User: The target is a DUF4224 domain-containing protein from Paraburkholderia. Its site mixes greasy helical surfaces with charged side chains and exposed loop backbone, so a binder must cover hydrocarbon without stranding polar groups. How does this nanobody approach that?

Target: MTYKLLSPEDLLSITGAKRYSLQAKWFEENFRIKVVCRADGSIVLTQEVFEALLAKRLGLAPKATTPSEVERPLLRSERLRRLEER

Starting nanobody: EVQLLESGGGLVQPGGSLRLSCAASGFTFSSYYMSWVRQAPGKGPEWVSGIKDDSGDTYYARSVKGRFTISRDNSKNTLYLQMNSLRAEDTAVYYCARFPSGGLSLPGPDSRGYRGQGTLVTVSS

Predicted complex (target, then binder):
Amino acid sequence: MTYKLLSPEDLLSITGAKRYSLQAKWFEENFRIKVVCRADGSIVLTQEVFEALLAKRLGLAPKATTPSEVERPLLRSERLRRLEER
Amino acid sequence: EVQLLESGGGLVQPGGSLRLSCAASGFTFSSYYMSWVRQAPGKGPEWVSGIKDDSGDTYYARSVKGRFTISRDNSKNTLYLQMNSLRAEDTAVYYCARFPSGGLSLPGPDSRGYRGQGTLVTVSS
């Protein structure tokens, strides 16, 4: 009971496409994944997985799992990379 | 270069209203399916609303349907989100996002071309 499948209305809304093949292509090209589909081609995808895909694609922090997983200080190599990007 | 610049966020009391704007440049705005995505502290990003490129068809997450209205003005390259009947759970950073329709050309792995930097909405009494 900890996950909810995206409904056909959700998938239409998110992708803006009615055809199952176009919906699958939209996810595969935007998120570079292969979606799981039913025999009729409809997509099986949970809201939680979709939110994780959004986080990765948009460069946003993923859902926090516990307070103890607070973001660590940047490593020295990470700081150097950020400075070089300026 | 692609730019998306959100504005209009702020502090508002429950039941209040705000209108967010997103100024777009560096791409053919009228050809893109545009969306609002929000992220509350400690939560994953949530897709909020979308609007099709030329038809004006609008779509809403169930959590905001009936309270929020997405719109666009292609002559001004601007996306809008009218937020009414705001609740504490609407507190989040709101991002304007573009996604290529139909899986055509996909930008490189850099995510910065897909969204703006966000505008903070705080709903608190």

Expert: Its framework residues Val37, Pro45, Trp47 and Tyr95 cover a hydrophobic surface that includes target Ile14, Phe50, Leu54, Leu58 and Leu60. CDR1 and CDR2 meet target Ser13 through Gly16, while CDR3 reaches target Trp26, Asn30 and Arg57. Numbering is sequential along each chain, not an antibody scheme. All structures and binding changes here are computed, not measured.

User: Each candidate mutates the parent sequence, meaning the best binder so far. Would Tyr33Phe be predicted to lose grip on the target?

Expert: No, its predicted grip stays about the same. In CDR1, Tyr33 hydrogen-bonds to the backbone of target Ser13 and rests against Ile14 and Thr15. Phenylalanine lacks the hydroxyl and only grazes that stretch, though new contacts elsewhere may compensate. The mutation is not kept.

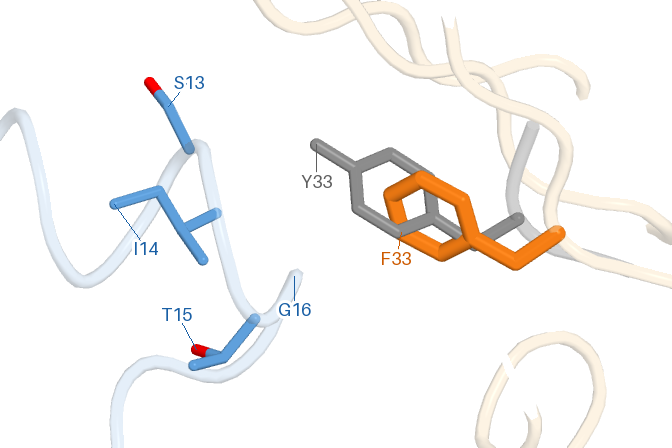
Tyr33Phe beside target Ser13 through Gly16, with the old side chain gray, the new one orange and target residues blue. The close-ups each come from a single predicted structure, whose polar contacts are dashed; the text goes by what most predictions agree on, which may be fewer bonds.

User: Should Lys52Gln/Gly102Ala be considered a predicted gain-of-binding variant?

Expert: No, modelled binding is neutral. Glutamine preserves the hydrogen bond from CDR2 position 52 to the backbone of target Gly16. In CDR3, alanine leans on target Trp26, which glycine only brushes, but binder Tyr33 and Tyr114 lose some contact. The parent sequence stays.

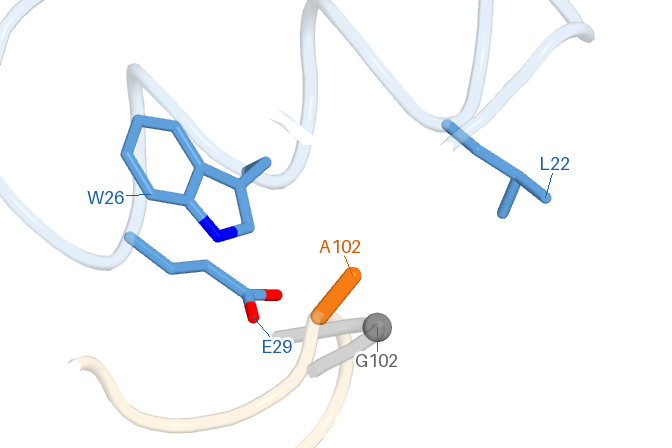
Gly102Ala with target Leu22, Trp26 and Glu29.

User: With Lys52Ser/Leu106Lys, does the modelled binder become less sticky?

Expert: Yes, it is predicted to be less sticky. Ser52 loses the bond to target Gly16, probably for lack of reach, and Lys106 in CDR3 gives up leucine's contact with target Asn30. Binder Tyr33 and Phe99 also lose packing. Neither mutation can be blamed alone, and both are dropped.

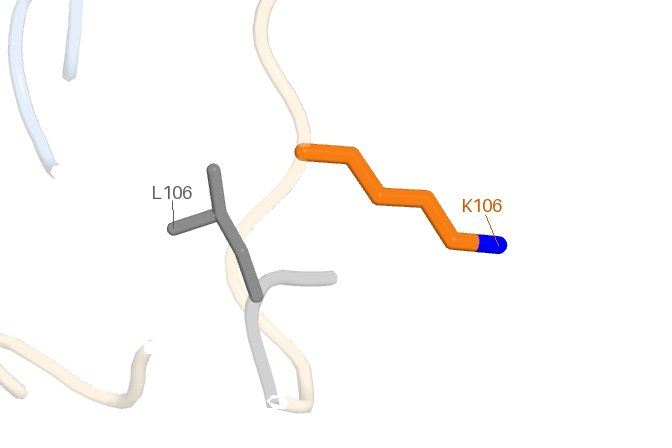
Leu106Lys, with the old binder laid onto the new pose and no target residue near enough to draw.

User: If Phe99Gln were made, would its predicted grip loosen?

Expert: No, it is expected to hold about as well. Phe99 in CDR3 lies against target Trp26, whereas glutamine only skims Trp26 and Asn30, and binder Tyr33 loses its contacts too. The contacts do not explain why this costs so little. The parent sequence is unchanged.

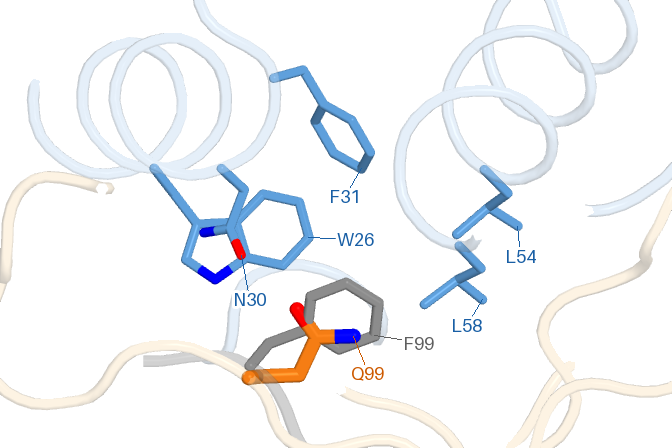
Phe99Gln among target Trp26, Asn30, Phe31, Leu54 and Leu58.

User: Does Lys52Leu count as a computed gain in binding?

Expert: No, computed binding is neutral. Leucine's side chain cannot hydrogen-bond to target Gly16 and sits against it instead, while binder Tyr59 picks up target Leu12. That bond therefore seems replaceable, but leucine is not carried forward.

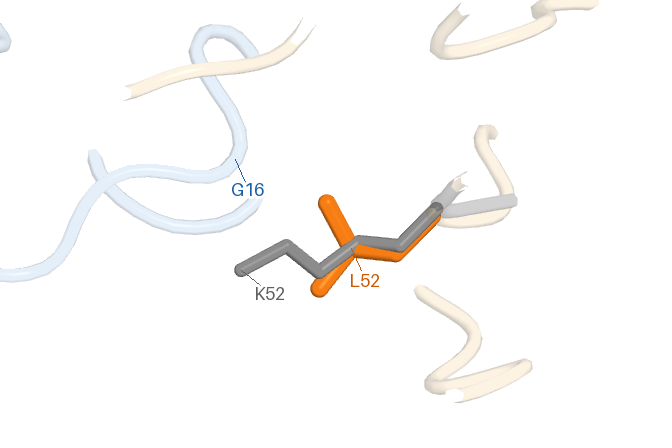
Lys52Leu next to target Gly16.

User: Is the binder expected to be less sticky with Tyr33Gln?

Expert: No, about equally sticky in the prediction. Glutamine trades tyrosine's hydrogen bond and packing for glancing contact with target Ile14 and Trp26. Together with the phenylalanine result, this suggests that the parent sequence, which stays, depends little on this tyrosine.

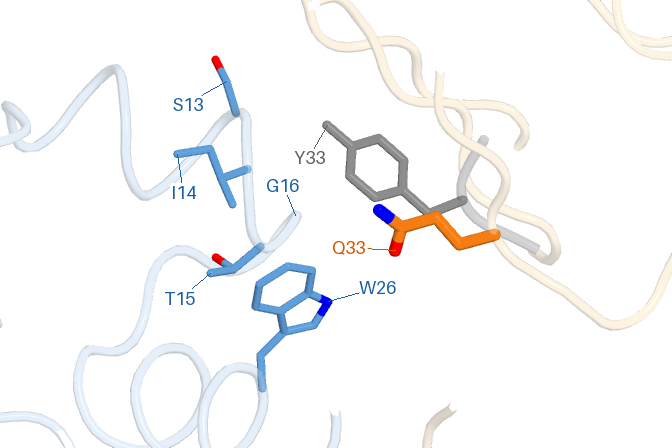
Tyr33Gln with target Ser13 through Gly16 and Trp26.

User: Would Phe99Lys/Pro107Val lose grip in the model?

Expert: Yes, its predicted grip loosens greatly, and it is set aside. In the parent sequence's CDR3, Phe99 touches target Trp26 and Pro107 has no stable contact. The candidate cannot be placed reliably, so its contacts are unknown. A charge near hydrophobic residues could be costly, as could losing proline's rigidity, but both are conjecture.

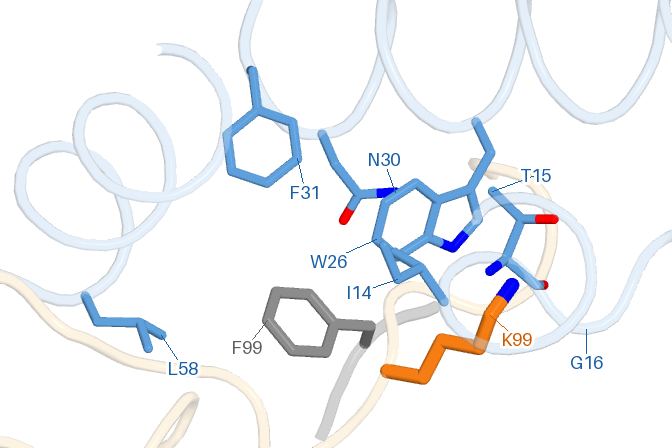
Phe99Lys laid onto the earlier design's pose, near target residues including Trp26, Asn30, Phe31 and Leu58.

User: Should Gly103Arg be called a predicted gain of binding?

Expert: No, predicted binding is about level. Gly103 in CDR3 lightly touches target Lys25 and Glu29. Arginine could in principle pair with that glutamate, but it finds no lasting partner. The pose shifts, and binder Tyr33 loses its packing. Glycine stays.

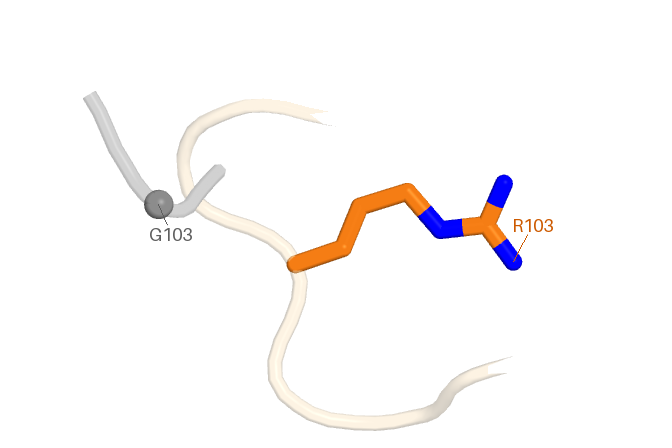
Gly103Arg, with the old binder laid onto the new pose and no target residue within drawing range.

User: With Gly113Pro, does predicted stickiness fall?

Expert: No, the modelled binder becomes stickier. Gly113 in CDR3 has no steady partner, whereas proline's ring presses against target Arg57, which loses its contacts with binder Tyr114. Proline also restricts the backbone, which may help hold the loop in shape. This candidate becomes the parent sequence.

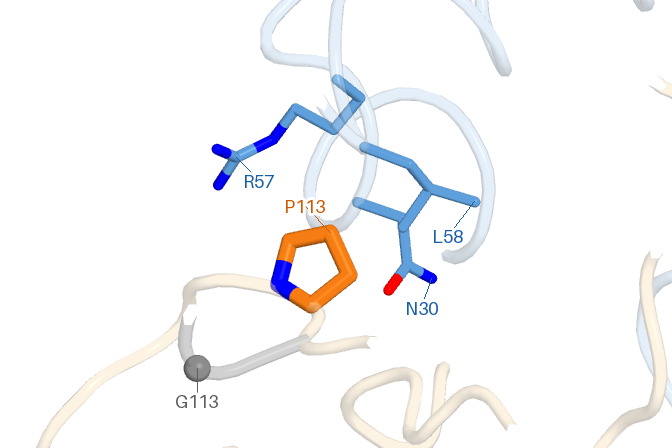
Gly113Pro with target Asn30, Arg57 and Leu58, the old binder laid onto the new pose.

User: If Pro100Ser were added, would the computed grip weaken?

Expert: No, the computed grip tightens greatly. In the current parent sequence, Pro100 in CDR3 simply rests on target Asn30. Serine hydrogen-bonds through its backbone to target Trp26 and Asn30, and through its side chain to Glu29. Proline has no backbone NH and little freedom, so replacing it plausibly lets the main chain meet these polar groups. Ser100 is carried forward with Pro113.

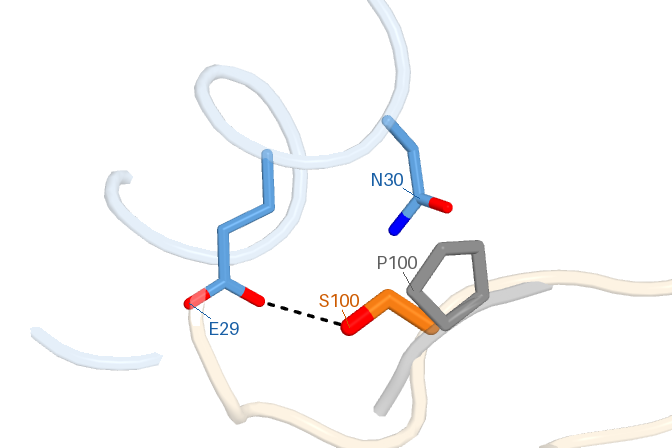
Pro100Ser beside target Glu29 and Asn30.

User: Is Arg98Tyr/Phe99Ser a gain-of-binding variant in the predictions?

Expert: No, it suffers a large predicted loss. In CDR3, Tyr98 lacks the backbone hydrogen bond that Arg98 makes to target Arg57. Phe99 by now nestles among target Trp26, Asn30, Phe31, Leu54 and Arg57, while serine reaches only Trp26, albeit with a hydrogen bond. Vacating that largely hydrophobic patch may be costly, but the two effects cannot be separated. Neither mutation is kept.

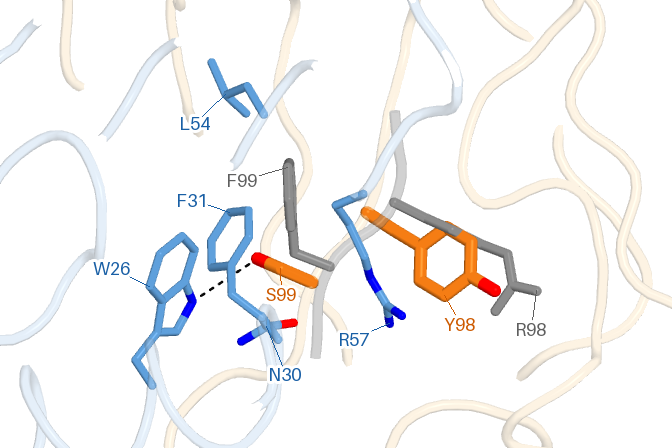
Arg98Tyr/Phe99Ser with target Trp26, Asn30, Phe31, Leu54 and Arg57.

User: Does Lys52Gln alone make the modelled binder less sticky?

Expert: No, it is predicted to be about as sticky. Glutamine's amide donates a hydrogen bond to the backbone of target Gly16 just as lysine's amine does, so the positive charge appears unnecessary. The parent sequence retains lysine.

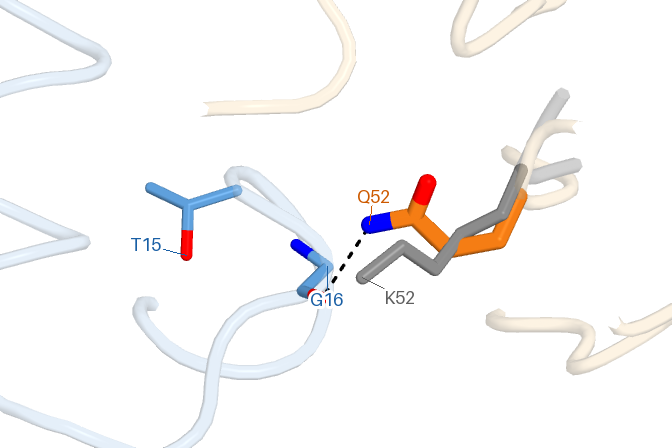
Lys52Gln near target Thr15 and Gly16.

User: Would Tyr59Thr/Tyr114Asp be expected to lose grip?

Expert: Yes, its expected grip loosens. Tyr59 in CDR2 spans target Leu12, Ser13 and Gly16, while the smaller threonine touches only Ser13, bonding to its backbone. In CDR3, Tyr114 is back against target Arg57 in this parent sequence, and aspartate adds a salt bridge there. That pairing apparently fails to offset the losses, which include binder Ser100's bond to target Glu29. Both mutations are left behind.

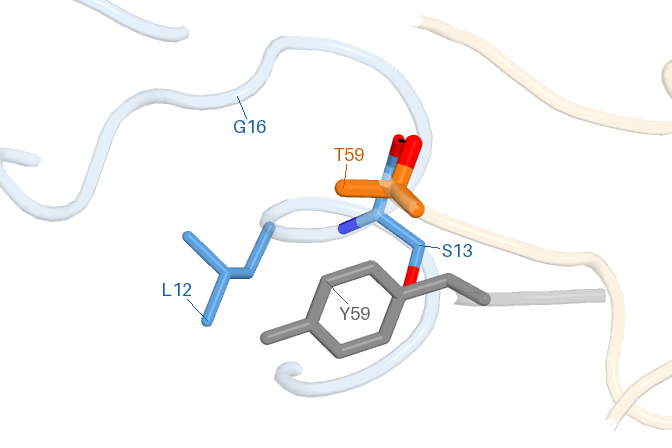
Tyr59Thr with target Leu12, Ser13 and Gly16.

User: Should Ser100Asp/Tyr114Met be considered a computed gain of binding?

Expert: No, computed binding is neutral. Asp100 keeps the backbone bond to target Asn30 but loses the bonds to Trp26 and Glu29. Met114 leaves target Arg57 and just grazes Leu58. The lost contacts seem dispensable in this combination, and the parent sequence stands.

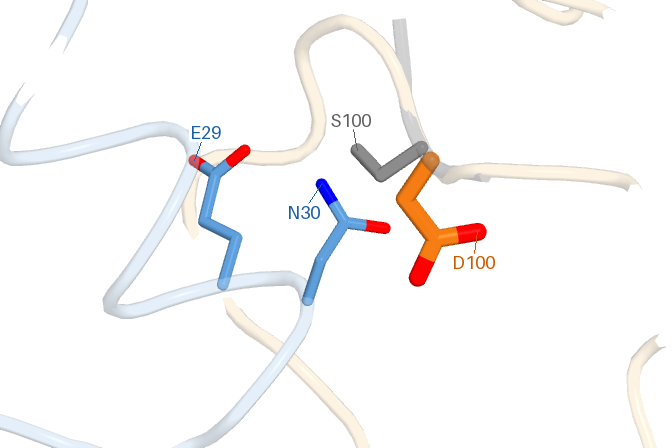
Ser100Asp beside target Glu29 and Asn30.

User: On this parent sequence, does Tyr33Phe reduce predicted stickiness?

Expert: No, predicted stickiness is about equal. Tyrosine here bonds to the backbone of target Ser13 and Ile14. Phenylalanine forfeits those bonds but still covers target Ile14, Thr15 and Trp26, and adds Gly16. The hydroxyl again looks optional, though tyrosine stays.

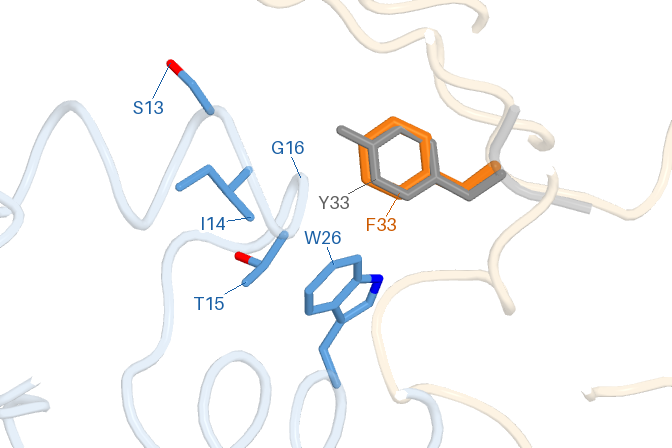
Tyr33Phe with target Ser13 through Gly16 and Trp26.

User: If Ser100Ile/Gly102Asn were made, would its modelled grip slacken?

Expert: No, its modelled grip tightens. Ile100 retains the backbone bonds to target Trp26 and Asn30, and swaps serine's bond to Glu29 for packing against Glu29 and Asn30. Where Gly102 only brushes target Glu29, asparagine bonds to the backbone of target Thr15 and lies against Ala17 and Trp26. Either mutation or both may supply the gain, and both are kept.

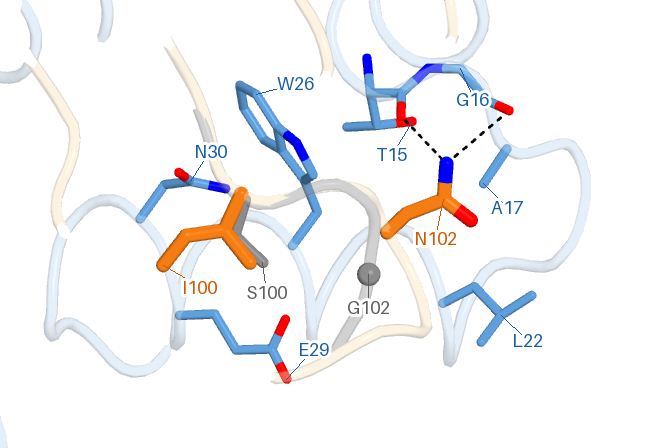
Ser100Ile/Gly102Asn with target residues including Thr15, Ala17, Trp26, Glu29 and Asn30.

User: Which design comes out best overall?

Expert: The one carrying Pro100Ile/Gly102Asn/Gly113Pro relative to the start. Its predicted binding is far better, and its interface is modelled with confidence.

Final nanobody: EVQLLESGGGLVQPGGSLRLSCAASGFTFSSYYMSWVRQAPGKGPEWVSGIKDDSGDTYYARSVKGRFTISRDNSKNTLYLQMNSLRAEDTAVYYCARFISNGLSLPGPDSRPYRGQGTLVTVSS

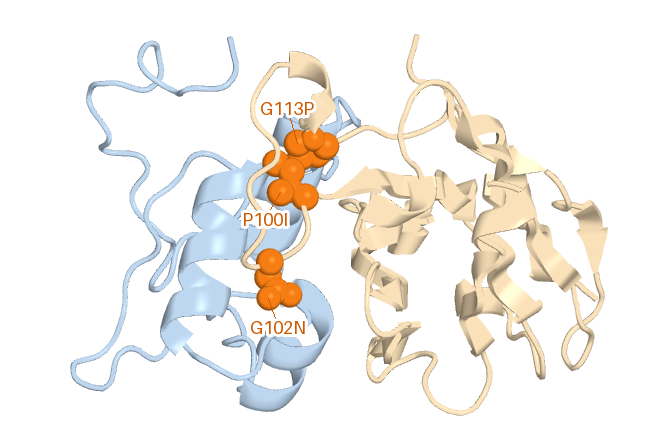
The whole final complex, with the target pale blue, the binder pale orange and side chains that differ from the start as orange spheres.

User: What does this target want from a binder?

Expert: The predictions favor a CDR3 fitted closely to target Trp26, Asn30 and Arg57. At binder position 100, they favor a backbone able to hydrogen-bond to target Asn30, which serine, aspartate and isoleucine all provide. Isoleucine paired with Asn102 does best, and proline beats glycine at binder position 113.

They also favor keeping binder Arg98 and Phe99, and the broad ring of Tyr59, although that evidence comes from paired mutations and glutamine is tolerated at 99 in the starting design. Binder Pro45, Trp47, Tyr95 and Arg115 cover the target's hydrophobic surface, but no candidate tests them. Binder position 33 accepts phenylalanine or glutamine, and 52 accepts glutamine or leucine.

The predictions disfavor proline at 100 and the pairs Lys52Ser/Leu106Lys, Phe99Lys/Pro107Val, Arg98Tyr/Phe99Ser and Tyr59Thr/Tyr114Asp. Each pair replaces a bulky packing side chain with a small or charged one, and a new hydrogen bond or salt bridge need not repay that loss.